The target is the flagellar protein FliS, from the Bacteroidota/Chlorobiota group.

Target sequence: MYALRQQSADSDVAVMPSPVQTAATNRYRKEDSINLTPVQVIGRLYDVAILAIKKDDQDLARRAINELISALNFEYQEVSLGLFRLYDYCKTCLREGKKDEALNVLTELRGAWAEAFKL

Starting nanobody, numbered sequentially rather than by an antibody scheme: QVQLVESGGGLVQAGGSLRLSCAASGSVRLMIEMGWYRQAPGKQRELVAAINVFGAIRYADSVKGRFTLSRDNAKNTVYLQMNSLKPEDTAVYYCNVRARGNYWGQGTQVTVSS

In silico complex, binder last:
């Protein structure tokens, strides 16, 4: 089964040098997590990657795909390896200028994700 | 390129069981979904059961509770256990793989007699 990393929003927060700033940072990170379920976070990452590809924003597309990769739980090795190969294939397609192929794969994965969790 | 080898079809009496097998080989590392469709004479091809890369299984309403799809990931093989077969299950059954394209088996006949 796909593993959801609750900490992916946490990894985007800048490291603060003081306990007060760290506490404020943690409050914002917690509020971001409360707004979206783990299933919704993955769905949003697919949507961000898809939109980024349509806008020719390769950097954003790659970042969204890398977040999808980082959220994988390899305790479910066969599923996670299959997904990793699909995500890695999408990144290769983007490097090679085959954006329609990457878009196709991500769109199919987004649909399959919605079916799996009834979104 | 994906090769599909189907087996398990045949003739069976109503109420009986059959087990279909489909093994995929070739460029199967990018598989997104694998499963079974069927087509009866004069009807459109319809989904029977499919499993996607996330492990989610979907069934046609007409087969829920009677058919069970399973997957052997080591062999890239799906099995369709068909129990309590009815004459309306008579069709050609096609293995389908979605993996950088859409691949179909040659089909195997399932005939359910009264």
């Amino acid at each position: 089964m796909y593993a959801l990393r609750q900490q992916s929003a946490d990894s985007d927060v800048a490291v603060m040098p003081s306990p007060v700033q760290t506490a404020a940072t943690n409050r914002y990170r917690k509020e971001d997590s409360i707004n979206l379920t783990p299933v919704q976070v993955i769905g949003r990452l697919y949507d961000v990657a898809i939109l980024a590809i349509k806008k020719d924003d390769q950097d954003l597309a790659r970042r969204a795909i890398n977040e999808l990769i980082s959220a994988l739980n390899f305790e479910y090795q066969e599923v996670s390896l299959g997904l990793f190969r699909l995500y890695d294939y999408c990144k290769t397609c983007l490097r090679e200028g085959k954006k329609d192929e990457a878009l196709n794969v991500l769109t199919e994965l987004r649909g399959a994700w919605a079916e799996a969790f009834k979104l | 390129q994906v090769q599909l080898v189907e087996s398990g079809g045949g003739l069976v009496q109503a109420g009986g069981s059959l087990r279909l097998s489909c093994a995929a080989s070739g460029s199967v590392r990018l598989m997104i979904e694998m499963g079974w469709y069927r087509q009866a004479p004069g009807k459109q091809r319809e989904l029977v059961a499919a499993i996607n890369v996330f492990g989610a299984i979907r069934y046609a309403d007409s087969v829920k509770g009677r058919f069970t799809l399973s997957r052997d990931n080591a062999k890239n093989t799906v099995y369709l256990q068909m129990n309590s077969l009815k004459p309306e299950d008579t069709a050609v059954y096609y293995c389908n793989v979605r993996a950088r394209g859409n691949y179909w088996g040659q089909g195997t006949q399932v005939t359910v007699s009264s």

All structures and effects on binding here are computed estimates, untested by experiment.

## Step 1: F54D

Q: In the starting binder, our first parent, CDR2 residue F54 rests against target Y46, L83, L109, A112 and W113. With F54D, would the predicted complex be more or less stable?

A: Far less stable. No reliable pose emerges, probably because a small, charged aspartate cannot replace a ring in this hydrophobic pocket. The parent stays.

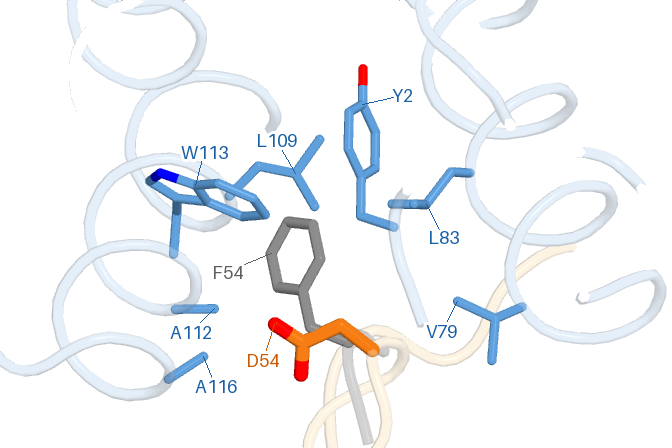
F54D overlaid on the parent's pose near target L83, L109 and W113, with the old side chain gray, the new one orange and target residues blue. Dashes in these pictures mark polar contacts in a single prediction; the discussion ignores those that don't recur across predictions.

## Step 2: N52F, F54L, A56L

Q: In CDR2, N52 grazes target A112, F54 fills its pocket and A56 lies against target A116. Are N52F, F54L and A56L together predicted to weaken binding?

A: Yes, greatly, and the binder's placement becomes uncertain. Leucine may underfill the pocket while its enlarged neighbors crowd the target, but these effects cannot be separated.

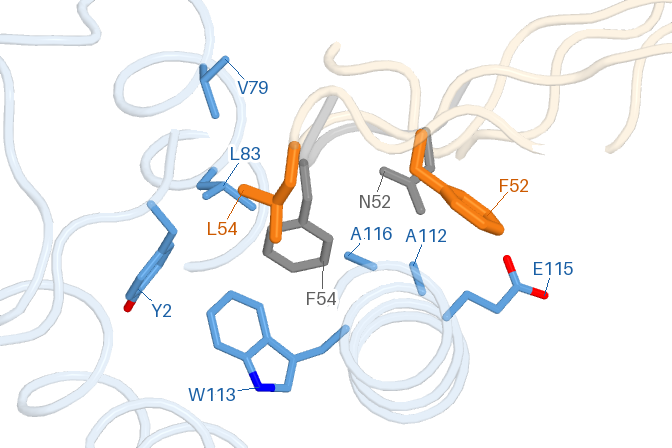
F54L and N52F overlaid on the parent's pose, near target L83, A112 and W113.

## Step 3: E33P

Q: Binder E33, in CDR1, has no consistent contact with the target. After E33P, is the binder expected to be worse than the parent?

A: Yes, far worse, with no dependable pose. Lost contacts cannot explain this. Proline restricts the backbone and lacks an amide hydrogen, so it may distort the support for neighboring binder I32.

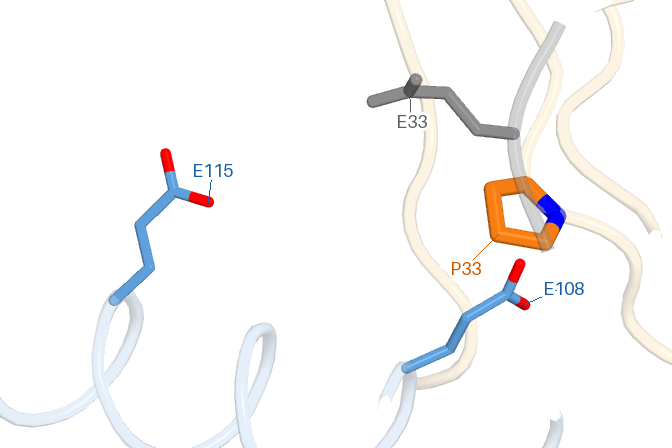
E33P with target E108 and E115.

## Step 4: R58P

Q: CDR2 residue R58 leans on target E115. If R58P went in, would the modeled complex gain or lose stability?

A: It would lose a great deal, and no convincing pose remains. Proline removes a positive charge beside the target's glutamate and may also disrupt the binder's strand.

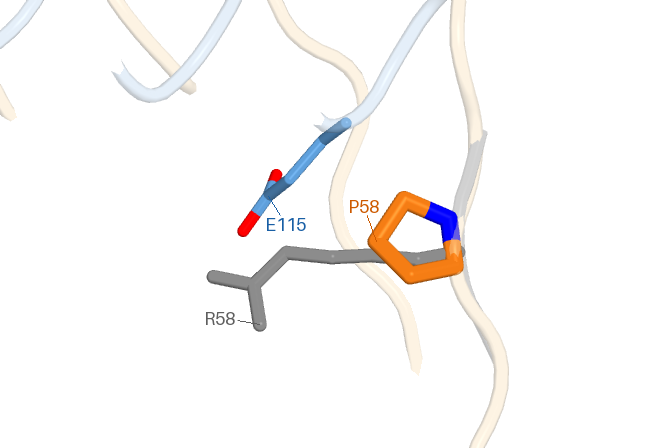
R58P overlaid on the parent's pose beside target E115.

## Step 5: V53M, R100Y

Q: Binder V53 in CDR2 touches target L83 and L86, and R100 in CDR3 touches target Y89. Do V53M and R100Y weaken predicted binding?

A: Yes, severely, leaving the docking unresolved. Methionine may be too long for valine's space, or tyrosine may be a poor substitute for the flexible arginine. Neither is tested alone.

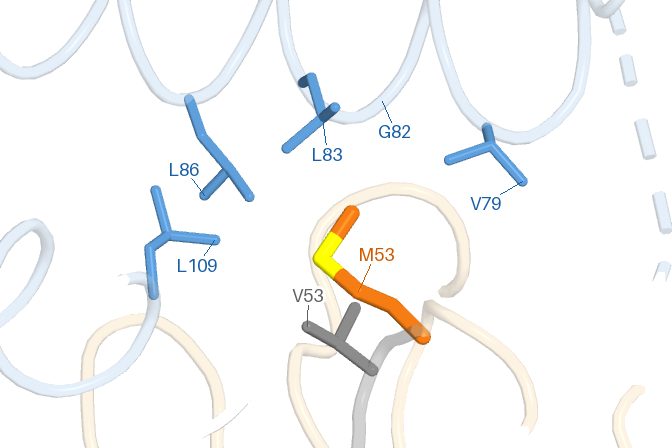
V53M with target L83, L86 and L109.

## Step 6: I32H

Q: CDR1 residue I32 sits against target L86 and E108. Does I32H make a worse binder than the parent in the model?

A: Yes, it binds worse. Histidine only brushes E108, the pose shifts, and binder L30 leaves target L86 and Y89 as binder R29 moves onto them. A polar ring probably suits L86 less well than isoleucine does.

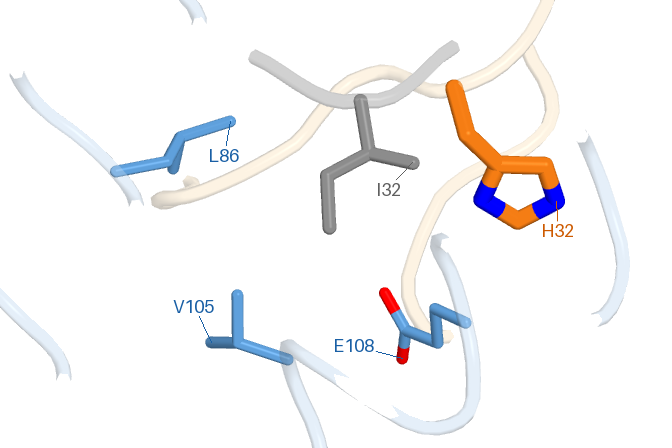
I32H with target L86, V105 and E108.

## Step 7: R29Y, N52Y, R58T

Q: CDR1 residue R29 lies against the similarly charged target R85, while binder N52 grazes target A112 and binder R58 meets target E115. Would R29Y, N52Y and R58T make the predicted complex more or less stable?

A: Much less stable, with no trustworthy pose. Any relief from charge repulsion may be outweighed by bulk at 52 or the missing positive charge at 58.

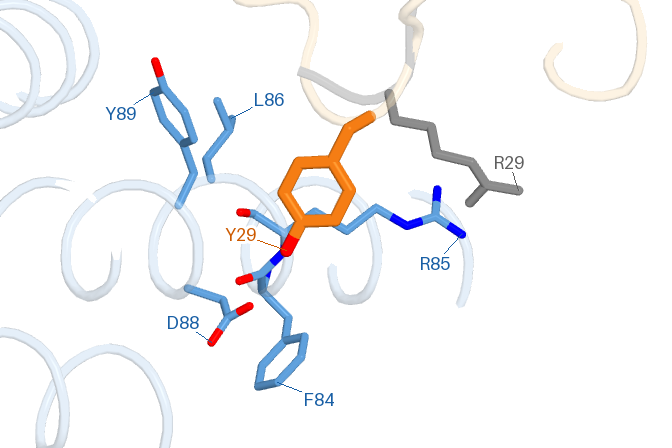
R29Y overlaid on the parent's pose near target R85, L86 and Y89.

## Step 8: V53T

Q: Binder V53 nestles against target L83 and L86. Is V53T alone expected to weaken binding?

A: Yes, it is. Threonine only skims target V79, L83 and L109. Binder I32 also loses target L86, and framework N73 loses its hydrogen bond to target E78. Threonine is about valine's size, so the likely problem is a hydroxyl among hydrophobic side chains.

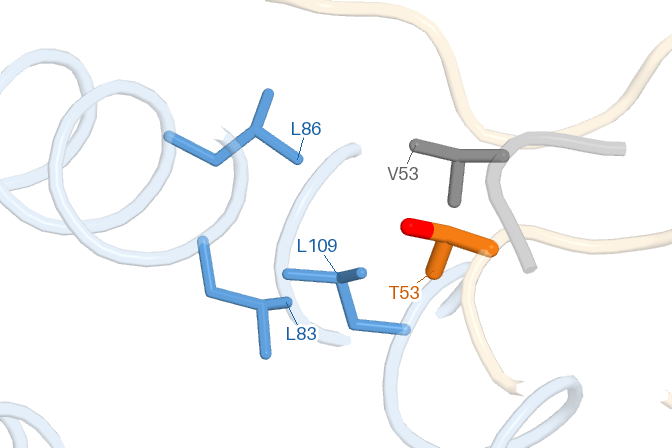
V53T with target L83, L86 and L109.

## Step 9: V28T, I32L

Q: In CDR1, V28 makes no lasting target contact, and I32 touches target L86 and E108. After V28T and I32L, is predicted binding worse than the parent's?

A: No, it is better, and this becomes the parent. T28 grazes target R85, and L32 keeps only E108. The pose shifts, moving binder L30 from target L86 and Y89 onto G82 and L83, and separating binder R29 from target R85. This reseating may help, but neither replacement can claim the credit alone.

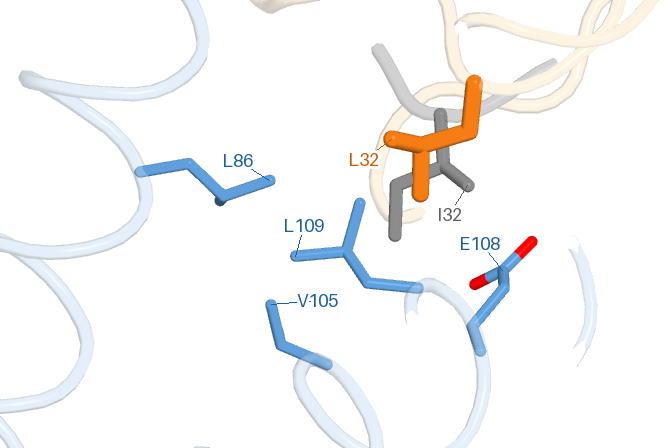
I32L with target L86, E108 and L109.

## Step 10: L30T, L32Y, R58K

Q: Binder L30 now touches target V79, G82 and L83, binder L32 touches target E108, and binder R58 forms a salt bridge with target E115. With L30T, L32Y and R58K, would the modeled complex be more or less stable?

A: More stable, so all three carry forward in a new parent. T30 hydrogen-bonds to the backbone of G82 and contacts L86, Y32 reaches L86, E108 and L109, and K58 keeps the salt bridge. Glycine leaves its backbone accessible, which plausibly suits a short hydroxyl side chain, though the individual contributions are unknown.

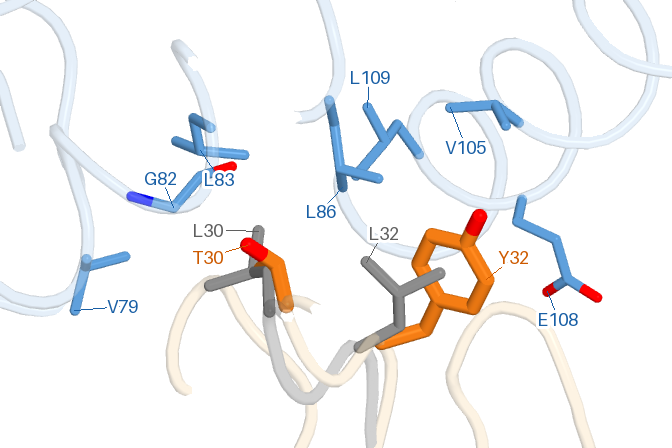
L30T and L32Y with target G82, L86, E108 and L109.

## Step 11: Y32K, V53I, A56G

Q: Binder Y32 covers target L86, E108 and L109, binder V53 lightly touches target V79, L83, L109 and A112, and binder A56 meets target E115 and A116. Do Y32K, V53I and A56G weaken computed binding?

A: Yes, they do, and the binder adopts a different pose. K32 contacts E108 and A112, I53 contacts L109, and G56 has no steady partner. Uncovering L86 and removing alanine's methyl group may both cost something.

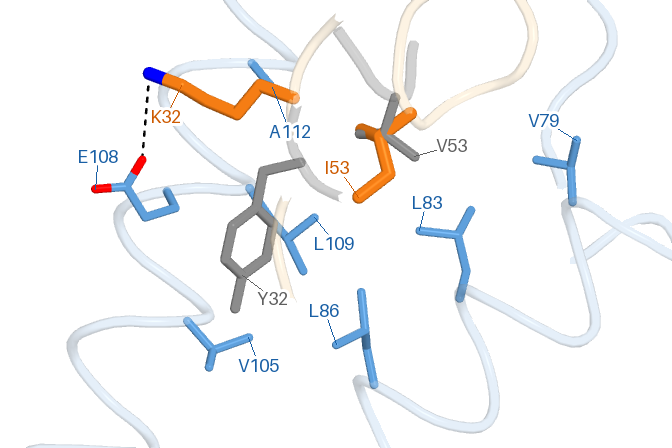
Y32K and V53I with target L83, L86, E108 and L109.

## Step 12: G55S

Q: CDR2 residue G55 has no stable target contact. Is the binder predicted to be worse than the parent after G55S?

A: No, it binds about the same. Serine finds no regular partner either, suggesting that a small side chain fits here but adds nothing. The parent keeps glycine.

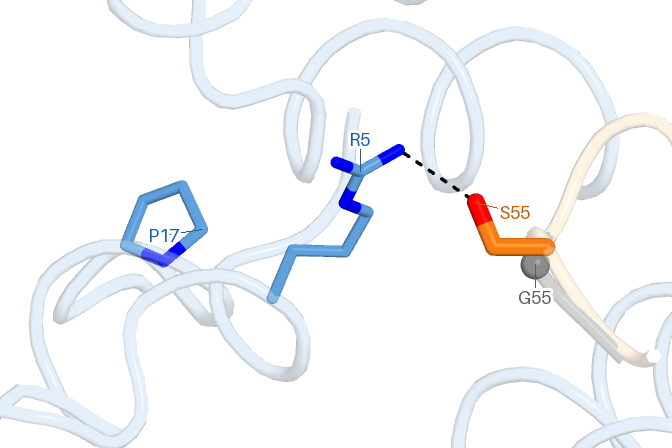
G55S with target R5 and P17.

## Step 13: Y32I

Q: Binder Y32 lies across target L86, E108 and L109. Would Y32I raise or lower the predicted stability of the complex?

A: It would raise it, giving a new parent. Isoleucine keeps the same partners, while binder V53 settles onto target L83 and binder K58 sits closer against target E115. The compact side chain probably lets its neighbors seat better. Position 32 is back to its starting residue, so the advance over the start comes from positions 28, 30 and 58 as a group.

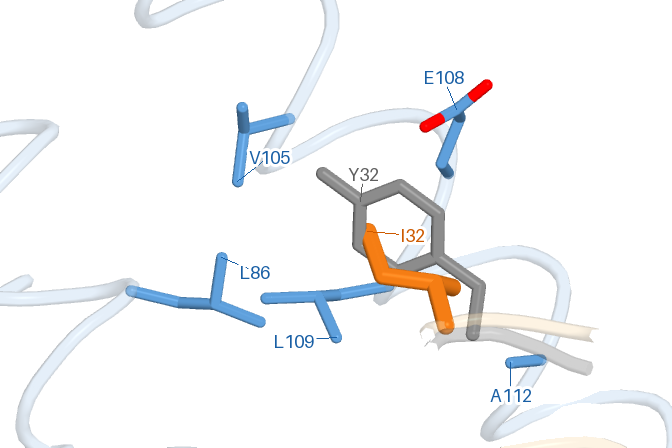
Y32I with target L86, E108 and L109.

## Step 14: T30L, K58Y

Q: Binder T30 hydrogen-bonds to target G82, and binder K58 pairs with target E115. Are T30L and K58Y expected to weaken binding?

A: Yes, sharply, and no credible pose is found. Leucine cannot make that hydrogen bond, nor tyrosine the salt bridge. Earlier parents docked with L30, so leucine alone is unlikely to explain the whole loss.

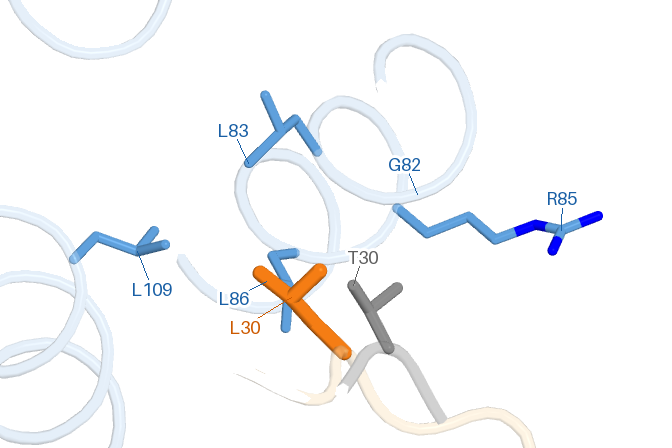
T30L overlaid on the parent's pose near target G82, L83 and L86.

## Step 15: I32R, G55A, K58H

Q: Binder I32 contacts target L86, E108 and L109, binder G55 has no steady partner, and binder K58 pairs with target E115. Do I32R, G55A and K58H give a worse predicted binder than the parent?

A: Yes, much worse. R32 forms salt bridges with target E101 and E108, but the pose shifts and binder T30 loses its bond to target G82. H58 hardly reaches E115, and A55 remains without a partner. The new charge pairs apparently cannot repay the lost anchors.

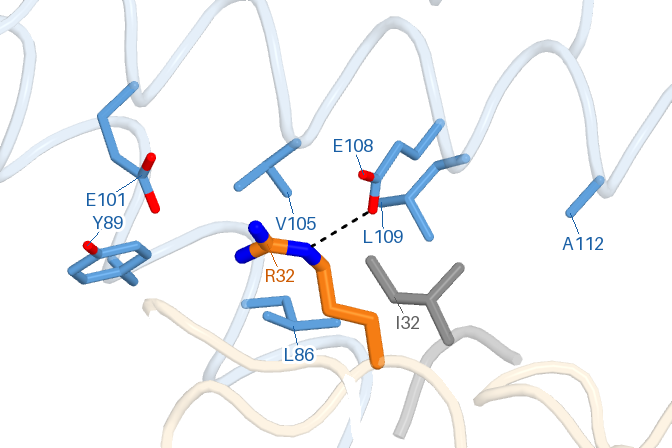
I32R with target L86, E101, V105 and E108.

## Step 16: G55I

Q: Binder G55 sits beside F54 without a consistent target contact. With G55I, would the computed complex be more or less stable?

A: Far less stable. Isoleucine touches target M16, but binder N52 loses a hydrogen bond to target E115. Since serine is tolerated, the bulky, branched side chain probably strains the CDR2 turn.

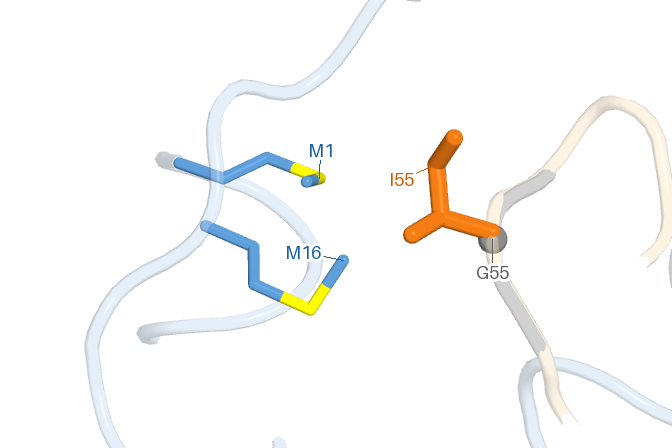
G55I with target M1 and M16.

## Step 17: T30K

Q: Binder T30 rests on target G82 and L86, hydrogen-bonding to the G82 backbone. Does T30K weaken binding in the model?

A: Yes, greatly. Lysine lies against target Y89 instead, and the pose shifts. Binder I32 loses target L86, and binder N52 loses its hydrogen bond to target A112. A long, charged side chain seems unable to occupy threonine's snug site.

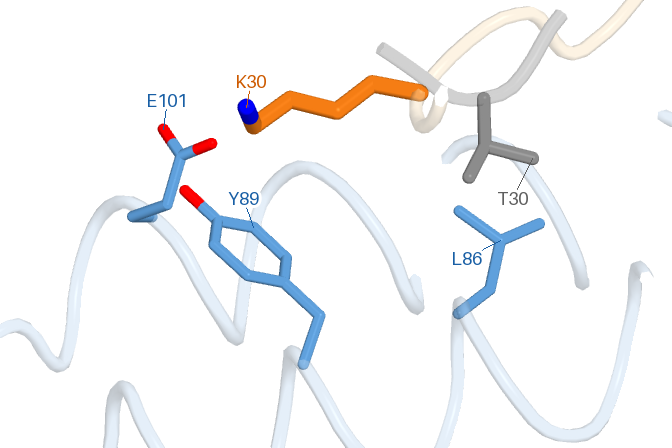
T30K with target L86, Y89 and E101, the old binder overlaid on the new pose.

## Step 18: N52F

Q: Binder N52 now hydrogen-bonds to target E115 and the backbone of target A112. After N52F, is the binder expected to be worse than the parent?

A: Yes, far worse. The ring contacts target A112, E115 and A116 but cannot make asparagine's hydrogen bonds. Binder K58 also loses its salt bridge, and binder T30 its bond to target G82. Added hydrophobic surface seems a poor trade for these polar links.

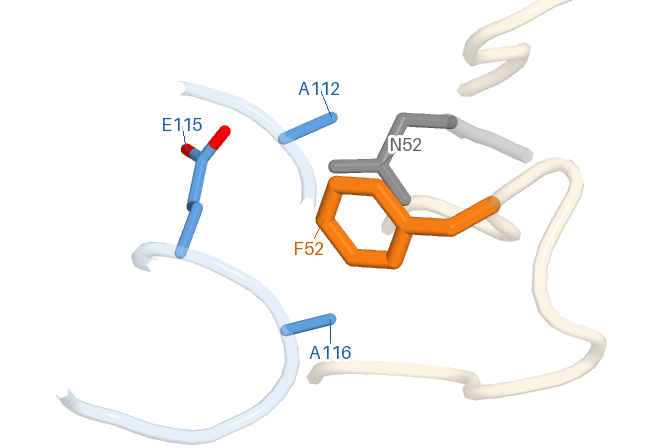
N52F with target A112, E115 and A116.

## Step 19: T30N, N52L, R98Y

Q: Binder T30 bonds to target G82, binder N52 to target A112 and E115, and CDR3 residue R98 forms a salt bridge with target E108. Would T30N, N52L and R98Y make the predicted complex more or less stable?

A: Much less stable, with no well-defined pose. Leucine cannot supply the hydrogen bonds, tyrosine lacks the charge, and asparagine may not match threonine's geometry. Their separate costs are unknown, and the parent stays.

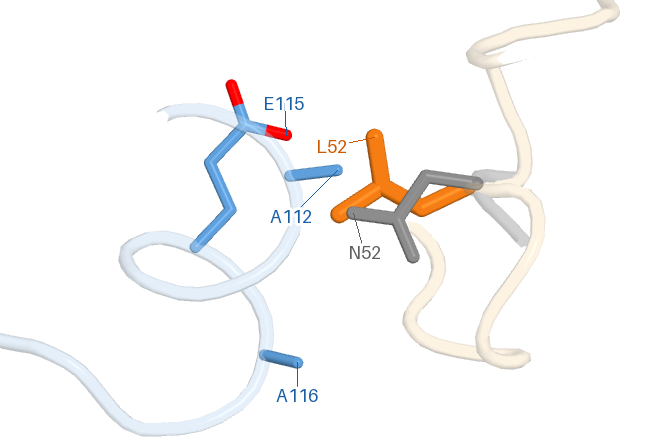
N52L overlaid on the parent's pose near target A112, E115 and A116.

## What this target wants

The best design is the parent from step 13, carrying V28T, L30T and R58K. It has a confidently modeled interface and is predicted to bind far better than the start.

Final sequence: QVQLVESGGGLVQAGGSLRLSCAASGSTRTMIEMGWYRQAPGKQRELVAAINVFGAIKYADSVKGRFTLSRDNAKNTVYLQMNSLKPEDTAVYYCNVRARGNYWGQGTQVTVSS

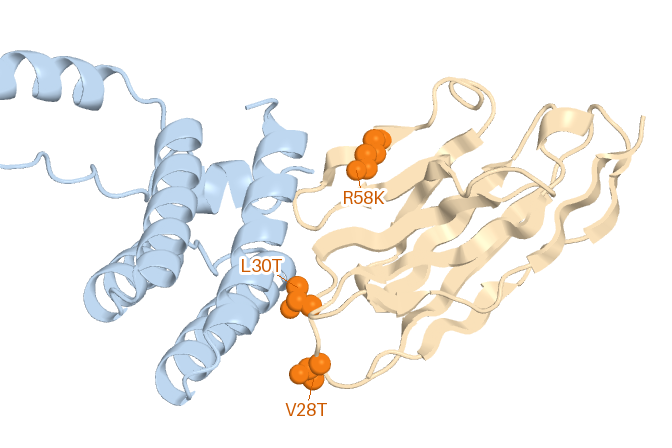
The whole final complex, with the target pale blue, the binder pale orange and side chains that differ from the start as orange spheres.

The predictions favor a hydrophobic center on the target's helices. Binder F54 supplies an aromatic ring for target L83, L109, A112 and W113. Binder V53 and I32 add compact nonpolar side chains against target L83 and L86, respectively, and binder A56 meets target A116.

Around that center, they favor short polar side chains that reach the target's backbone: binder T30 at target G82, and binder N52 at target A112, with a further bond to E115. Positive binder residues K58 and R98 pair with target E115 and E108, while binder R100 rests on target L86 and Y89. The evidence for binder positions 28, 56, 98 and 100 comes only from combined replacements.

In the binder, the predictions argue against aspartate at 54, polar or charged groups at 32 and 53, lysine at 30, bulk at 52 or 55, and proline at 33 or 58. They do not favor new contacts that come at the expense of the existing hydrogen bonds and salt bridges.